The target is DinB, a putative damage-inducible protein from Bacillales; the sequence used here may be just one domain of it. The binding site combines helical residues with two loop stretches, and the binder is a nanobody of 126 residues. All structures and binding outcomes here are computed predictions, and none has been measured in an assay.

Target sequence: MKLSRQDILMHSLEFAFQQEGWNPPLMKALEGLEEGQADWRPEIGASNTIREIATHLLFYKEKLLQSLRGLESPEPTSNDATFAEGGEPIWEQAVARLIQVHQDIQGCLKELQDEELDRPMPHFPIGGQVLTLAMHDSYHTGQIVLLRKLQGSWPSNREFG

Starting nanobody: QVQLVESGGGLVQPGGSLRLSCAASGSIFSESLMGWYRQAPGKQRELVAHIADDGSTFYADSVKGRFTISRDNAKNTVYLQMNSLKPEDTAVYYCNEKEPDDDDEYGPPGGYKSSWGQGTQVTVSS

A model of the two together, with the target as the first chain:
Amino acid sequence: MKLSRQDILMHSLEFAFQQEGWNPPLMKALEGLEEGQADWRPEIGASNTIREIATHLLFYKEKLLQSLRGLESPEPTSNDATFAEGGEPIWEQAVARLIQVHQDIQGCLKELQDEELDRPMPHFPIGGQVLTLAMHDSYHTGQIVLLRKLQGSWPSNREFG
Amino acid sequence: QVQLVESGGGLVQPGGSLRLSCAASGSIFSESLMGWYRQAPGKQRELVAHIADDGSTFYADSVKGRFTISRDNAKNTVYLQMNSLKPEDTAVYYCNEKEPDDDDEYGPPGGYKSSWGQGTQVTVSS
Repeated sequence: MKLSRQDILMHSLEFAFQQEGWNPPLMKALEGLEEGQADWRPEIGASNTIREIATHLLFYKEKLLQSLRGLESPEPTSNDATFAEGGEPIWEQAVARLIQVHQDIQGCLKELQDEELDRPMPHFPIGGQVLTLAMHDSYHTGQIVLLRKLQGSWPSNREFG
Repeated sequence: QVQLVESGGGLVQPGGSLRLSCAASGSIFSESLMGWYRQAPGKQRELVAHIADDGSTFYADSVKGRFTISRDNAKNTVYLQMNSLKPEDTAVYYCNEKEPDDDDEYGPPGGYKSSWGQGTQVTVSS
């Protein structure tokens, strides 16, 4: 089987967000969470809540989506601000928004010609930005799973499938 | 402080040509992603073309084959050659410089400082 660059990027996005693999995808890490659990904050340290992490993820997903569409989006005040500002006030709507934006990113990627993955962006081309977004999802999914374990909302047995 | 000064806009008939220039100062131009954006009244500012520090280019579908972006690092200047102009190309054209941001210690890659020029009007009308 030969994998194109587009196949690799789509694979990365799928396994980061919705497809079970070596690690739980983001959708599974968020599954079954109630608003109080999303807003739970550890007593010690400067840890973010799950909602704050989701807001941060949504910010960069929307920024990438706008870039894929050839549009400009506002720069954040700081990286820390992306955890605190914006996002949906209702948790279920926040999760729904994450799903929609991720699906829109996948839709844009399916329509790109291979050479368009080399479109310049700061640091590295837009194809690399897509890959980095998938890695970013997996990084923060690990944090979300840990927060769920600490608060007692992560299942002791999971169904794979 | 980064300053970007556009020039070369004007009124032109359909099918005509214009060349936009953008002179940059106060930045490390040779390391920056340079771009041209445009904004028609009531619309979002949209990407027209980019040129990276290594000379790689990208063009919006609406201008491919008609517009050419280039840069002269010795003069700290980026150009947009616009051929076969259409009424739909009417907009204010903005020069943009994206410098990599060195003090982002946390978060995903892609931190940068974005600077904008004042814009130059391009009007394509018979």

Numbering runs sequentially along each chain, without an antibody scheme. The target loop stretches span roughly G70 to S78 and R119 to F124, with helical residues such as Y60, K63, N79 and T132 nearby. All mutations are in the nanobody, and each trial modifies the working design, meaning the best one so far.

Trial 1 makes I28D/F58Y, in CDR1 and CDR2. The starting nanobody has no reliable pose, so neither old residue has contacts to describe. Predicted target engagement improves, and both mutations are kept. Y58 rests against target R119 and P120, while D28 finds no lasting contact. An aromatic ring suits proline and the long arginine side chain, but phenylalanine has a ring too, and neither mutation can be credited alone.

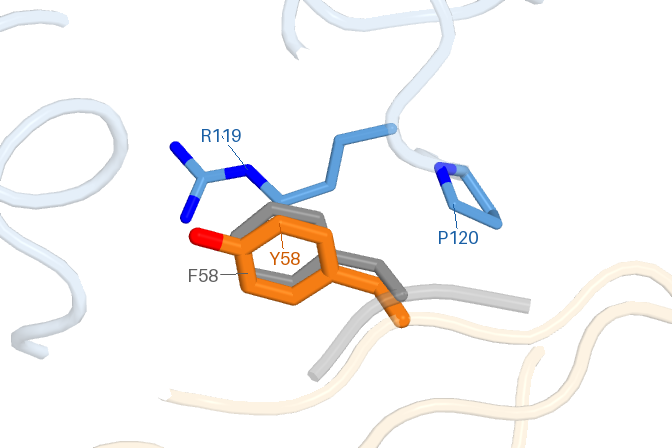
F58Y beside target R119 and P120, with the old side chain in gray, the new one in orange and target residues in blue. Here and below, any dashes link polar atoms that lie close in one sampled model; the discussion ignores those that don't recur across predictions.

Trial 2 makes D104E in CDR3, where the aspartate has no stable contact. The mutation is predicted to strengthen binding and is carried forward. E104 just reaches target N79. Glutamate offers the same charge on a longer side chain, which may help, although so faint a contact explains little.

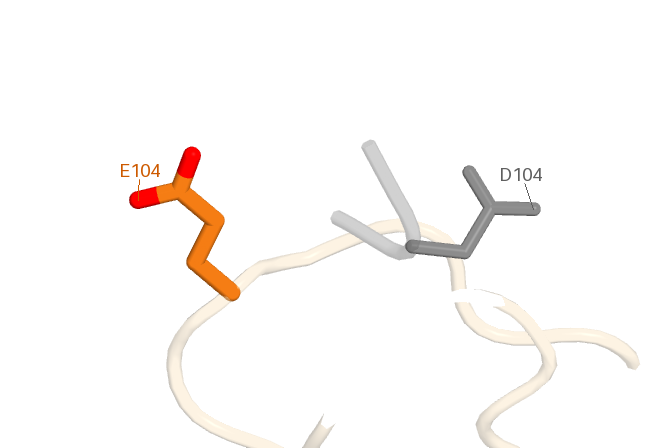
D104E, with the old binder laid onto the new pose and no target residue near enough to draw.

Trial 3 makes K98E/G107S in CDR3. K98 lies against target P122, and G107 grazes target N79. Predicted affinity goes up, and both mutations join the working design. E98 still lies against P122, and S107 hydrogen-bonds to N79. Framework Q44 gains a hydrogen bond to target Q66, while Y112 loses one to target K63 and S114 stops packing against target E75. Serine's hydroxyl suits an asparagine partner, but its share of the gain is unknown.

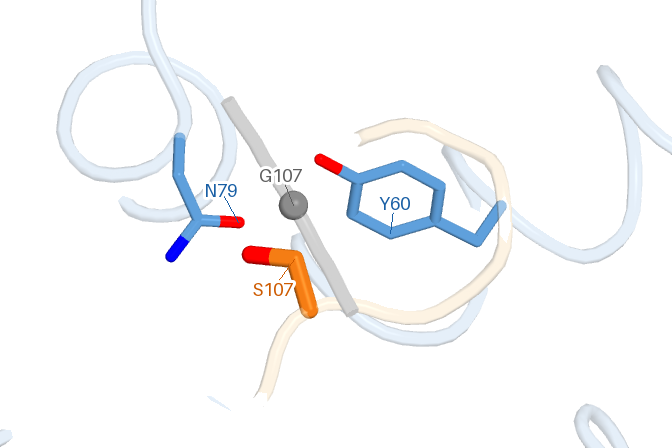
G107S with target Y60 and N79.

Trial 4 makes E98G/P109L in CDR3. E98 contacts target P122, and P109 sits against target Q129 and T132. With these changes, modelled binding is sharply reduced, and no reliable pose remains. Glycine removes a packing side chain and leucine replaces a rigid ring, so either could loosen the loop.

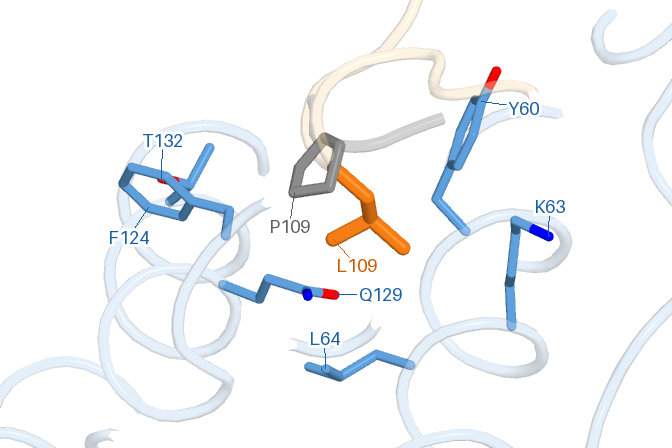
P109L with nearby target residues, including Y60, F124, Q129 and T132.

Trial 5 makes S56K in CDR2, where serine only brushes target P120. Predicted engagement is comparable to that of the working design, which stays as it is. Lysine brushes P120 too, suggesting a peripheral position with room for a longer, charged side chain but no partner for it.

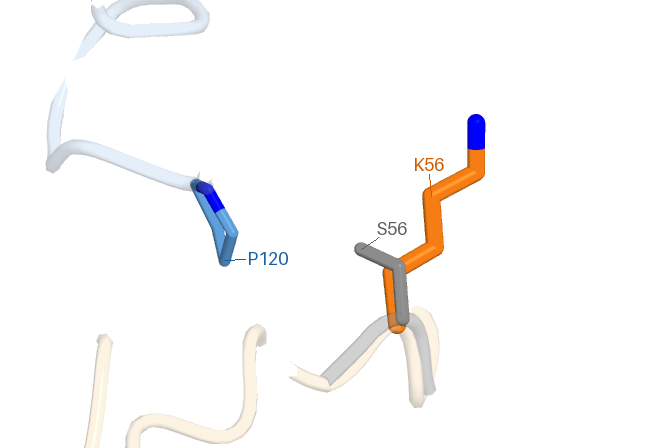
S56K beside target P120.

Trial 6 makes L33H/S114G. L33, in CDR1, nestles against target P120, M121 and P122, and S114, in CDR3, now hydrogen-bonds to target E75. The pair is predicted to weaken binding greatly, leaving no dependable pose. Polar histidine is probably a poor match for this nonpolar patch, and glycine adds backbone flexibility at 114. Either could be responsible.

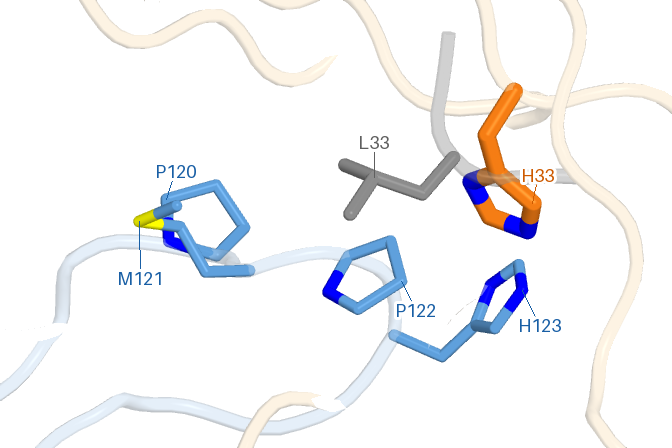
L33H with target P120, M121, P122 and H123.

Trial 7 makes Y58F/E98W. Y58 lies against target R119 and P120, and E98 against target P122. Predicted affinity stays about the same, and the variant is set aside. Both new residues keep those contacts in a shifted pose. Binder Y106 and Y112 gain packing with target N79 and H123 respectively, while P100 leaves target H123 and Y112 leaves target K63. Unless opposing effects cancel, position 58 can do without its hydroxyl and position 98 without its charge.

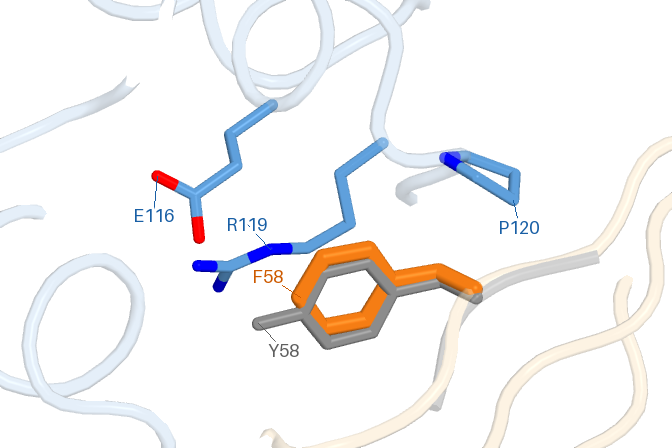
Y58F with target E116, R119 and P120.

Trial 8 makes Y112L/S114T in CDR3. Y112 spans target K63 and P122, and S114 hydrogen-bonds to target E75. Following these mutations, computed binding is reduced. L112 keeps P122 but loses K63, and T114 packs against E75 without the hydrogen bond. Y58 gains a hydrogen bond to target R119, evidently not enough to compensate. Leucine's shorter reach or threonine's branching may account for the loss.

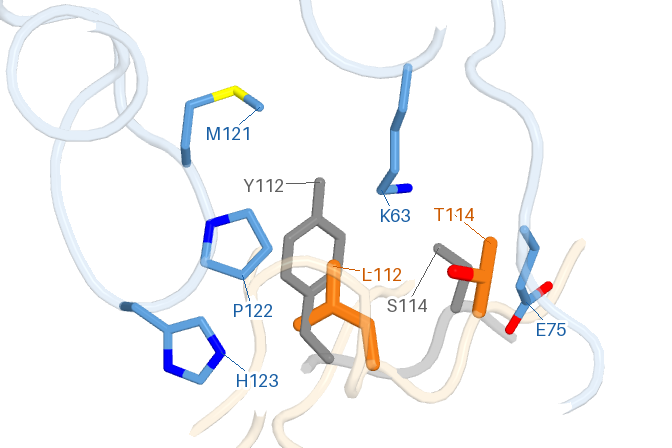
Y112L/S114T with target K63, E75, M121, P122 and H123.

Trial 9 makes E98G/P100K in CDR3, where the old residues rest on target P122 and H123 respectively. Predicted engagement falls far below that of the working design, and the pose becomes unreliable. Both variants containing E98G have behaved this way, which suggests that 98 needs a side chain. Each also removes a proline, however, so the case is not settled.

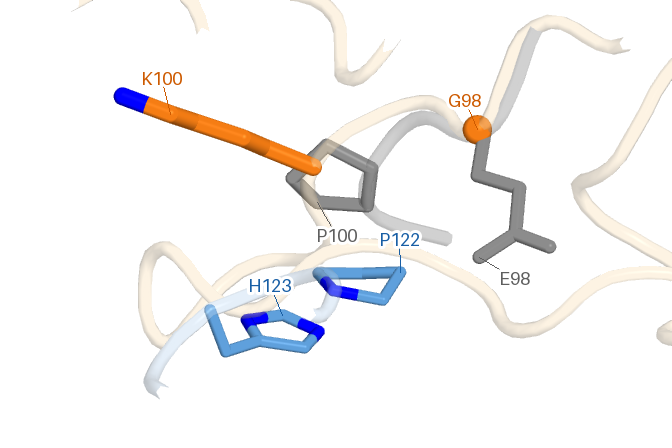
E98G/P100K with target P122 and H123, the variant laid onto the earlier design's pose.

Trial 10 makes S32V in CDR1, at a residue with no persistent target contact. The mutation is predicted to leave binding essentially unchanged and is not kept. Valine makes no persistent contact either. Although it neighbors L33, its added nonpolar surface seems to have nothing to meet.

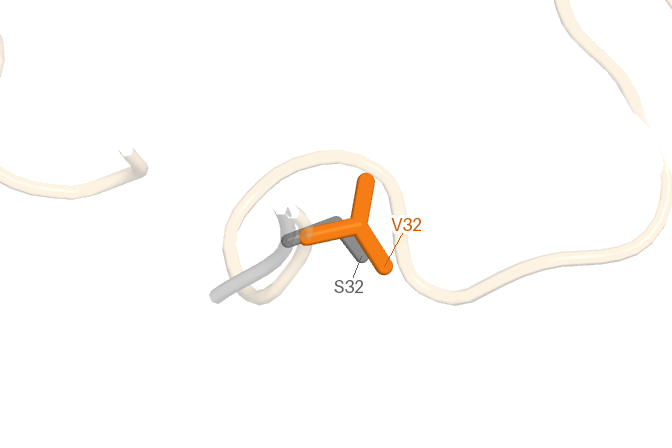
S32V, with no target residue near enough to draw.

Trial 11 makes E104K/P109K in CDR3. E104 has no stable contact in the current working design, and P109 sits against target Q129 and T132. Predicted affinity goes down. The pose shifts, and K109 lies against target Y60 instead, while K104 finds no steady partner. Binder A52 and P100 lose target P120 and H123 respectively, and E98 comes close to the like-charged target E75. Losing the proline may displace the loop, though the charge reversal at 104 could also contribute.

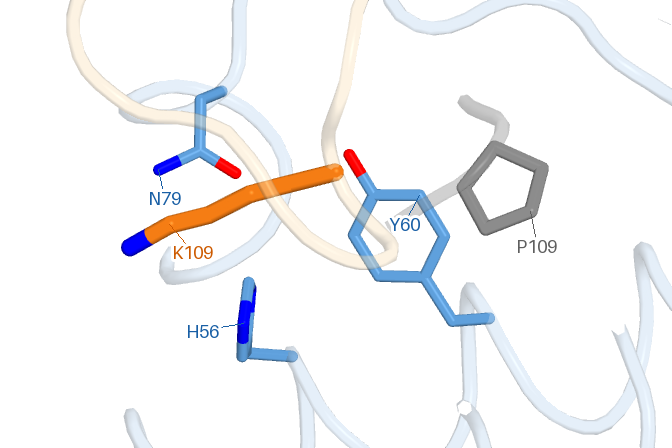
P109K with target H56, Y60 and N79, the old binder laid onto the new pose.

Trial 12 makes E99G/P108F in CDR3. E99 has no lasting contact, and P108 lies against target T132 and H136. After these changes, modelled binding is about the same, and neither is kept. G99 grazes target P122, F108 retains H136 but not T132, and K113 gains a hydrogen bond to the backbone of target T77. This proline appears replaceable, perhaps because another ring can supply similar packing.

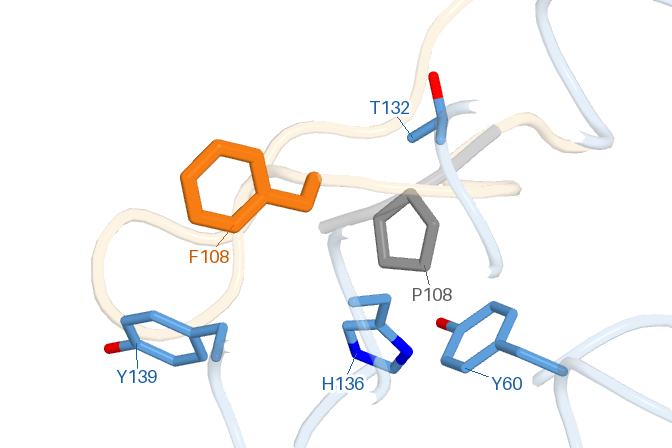
P108F with target Y60, T132, H136 and Y139.

Trial 13 makes E98K/G111A in CDR3. E98 contacts target P122, and G111 lightly touches target H123. Predicted engagement is greatly reduced relative to the working design. K98 keeps P122 and forms a salt bridge with target E72, A111 skims target Y60 and H123, and Q44 loses its hydrogen bond to target Q66. A new salt bridge thus guarantees nothing. Earlier working designs carried K98, so the loop may need glycine's flexibility at 111, but the two effects are not separated.

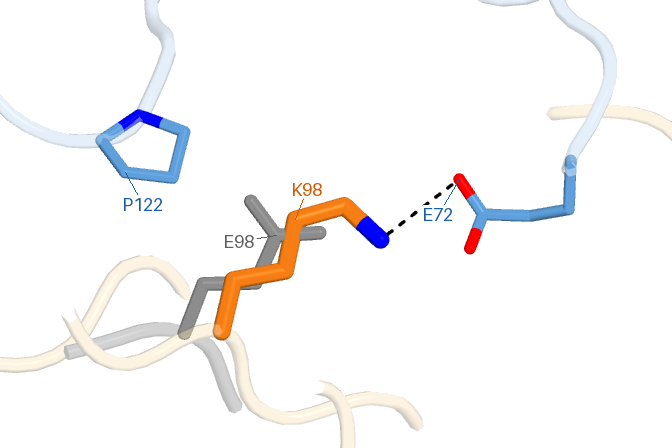
E98K with target E72 and P122.

Trial 14 makes Y112D/K113H in CDR3. Y112 lies against target K63 and P122, and K113 makes slight contact with target E75. The pair is predicted to weaken binding severely, and no trustworthy pose emerges. Aspartate replaces a broad ring with a small charged group, and histidine gives up most of the positive charge near E75. Together with trial 8, this suggests that tyrosine matters at 112, although it is never changed alone.

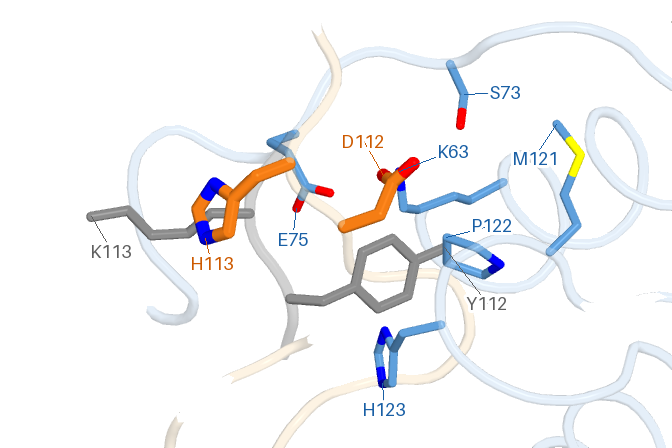
Y112D/K113H with nearby target residues, including K63, S73, E75 and P122.

Trial 15 makes E99R/D102E in CDR3, where neither old residue holds a steady contact. Predicted affinity goes up, and both mutations are kept. R99 only grazes target P122, and E102 still has no stable partner. The gains appear elsewhere: E104 packs against target S78, P108 against target N79, and Y112 hydrogen-bonds to target S73. The mutations may act indirectly, by changing how CDR3 settles.

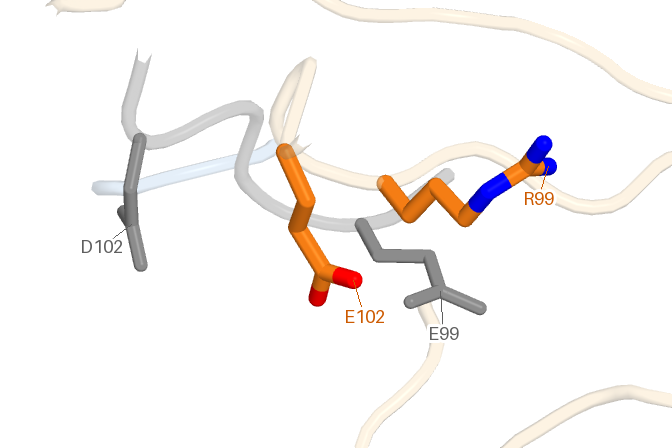
E99R/D102E, with no target residue near enough to draw.

The best design overall comes from trial 15 and carries I28D/F58Y/K98E/E99R/D102E/D104E/G107S. It is predicted to bind far better than the start, with moderate confidence in its interface.

Final nanobody: QVQLVESGGGLVQPGGSLRLSCAASGSDFSESLMGWYRQAPGKQRELVAHIADDGSTYYADSVKGRFTISRDNAKNTVYLQMNSLKPEDTAVYYCNEERPDEDEEYSPPGGYKSSWGQGTQVTVSS

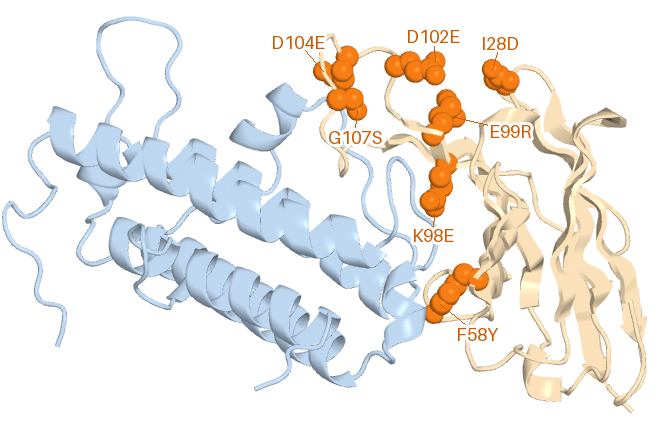
The final complex, with the target in pale blue, the binder in pale orange and side chains that differ from the start as orange spheres.

The predictions favor a binder that covers the target loop from R119 to H123 with nonpolar surface. That means leucine at binder position 33, an aromatic ring at 58, a side chain able to pack at 98 and proline at 100, supported by A52 and a hydrogen bond from H50 to the backbone of target P120. Tyrosine at 112 links this patch to target K63 and hydrogen-bonds to target S67 and S73. Proline at 109 meets target T132, glutamate at 104 reaches target S78 and N79, and serine at 114 hydrogen-bonds through its backbone to target E75.

The framework also carries part of the modelled interface, though no trial mutates it. Binder Q44 hydrogen-bonds to target Q66, R45 and L47 make backbone hydrogen bonds with target E72 and G70 respectively, and R45 adds a salt bridge to E72, against which W116 also packs. Binder D61 remains near the like-charged target E116, a possible liability.

Positions 32 and 56 tolerate the changes tried, with no predicted gain. The predictions argue against glycine at 98, histidine at 33, smaller residues at 112, and replacing P100, P109 or G111. Each of these warnings rests on paired mutations, so the blame for any single change remains an inference.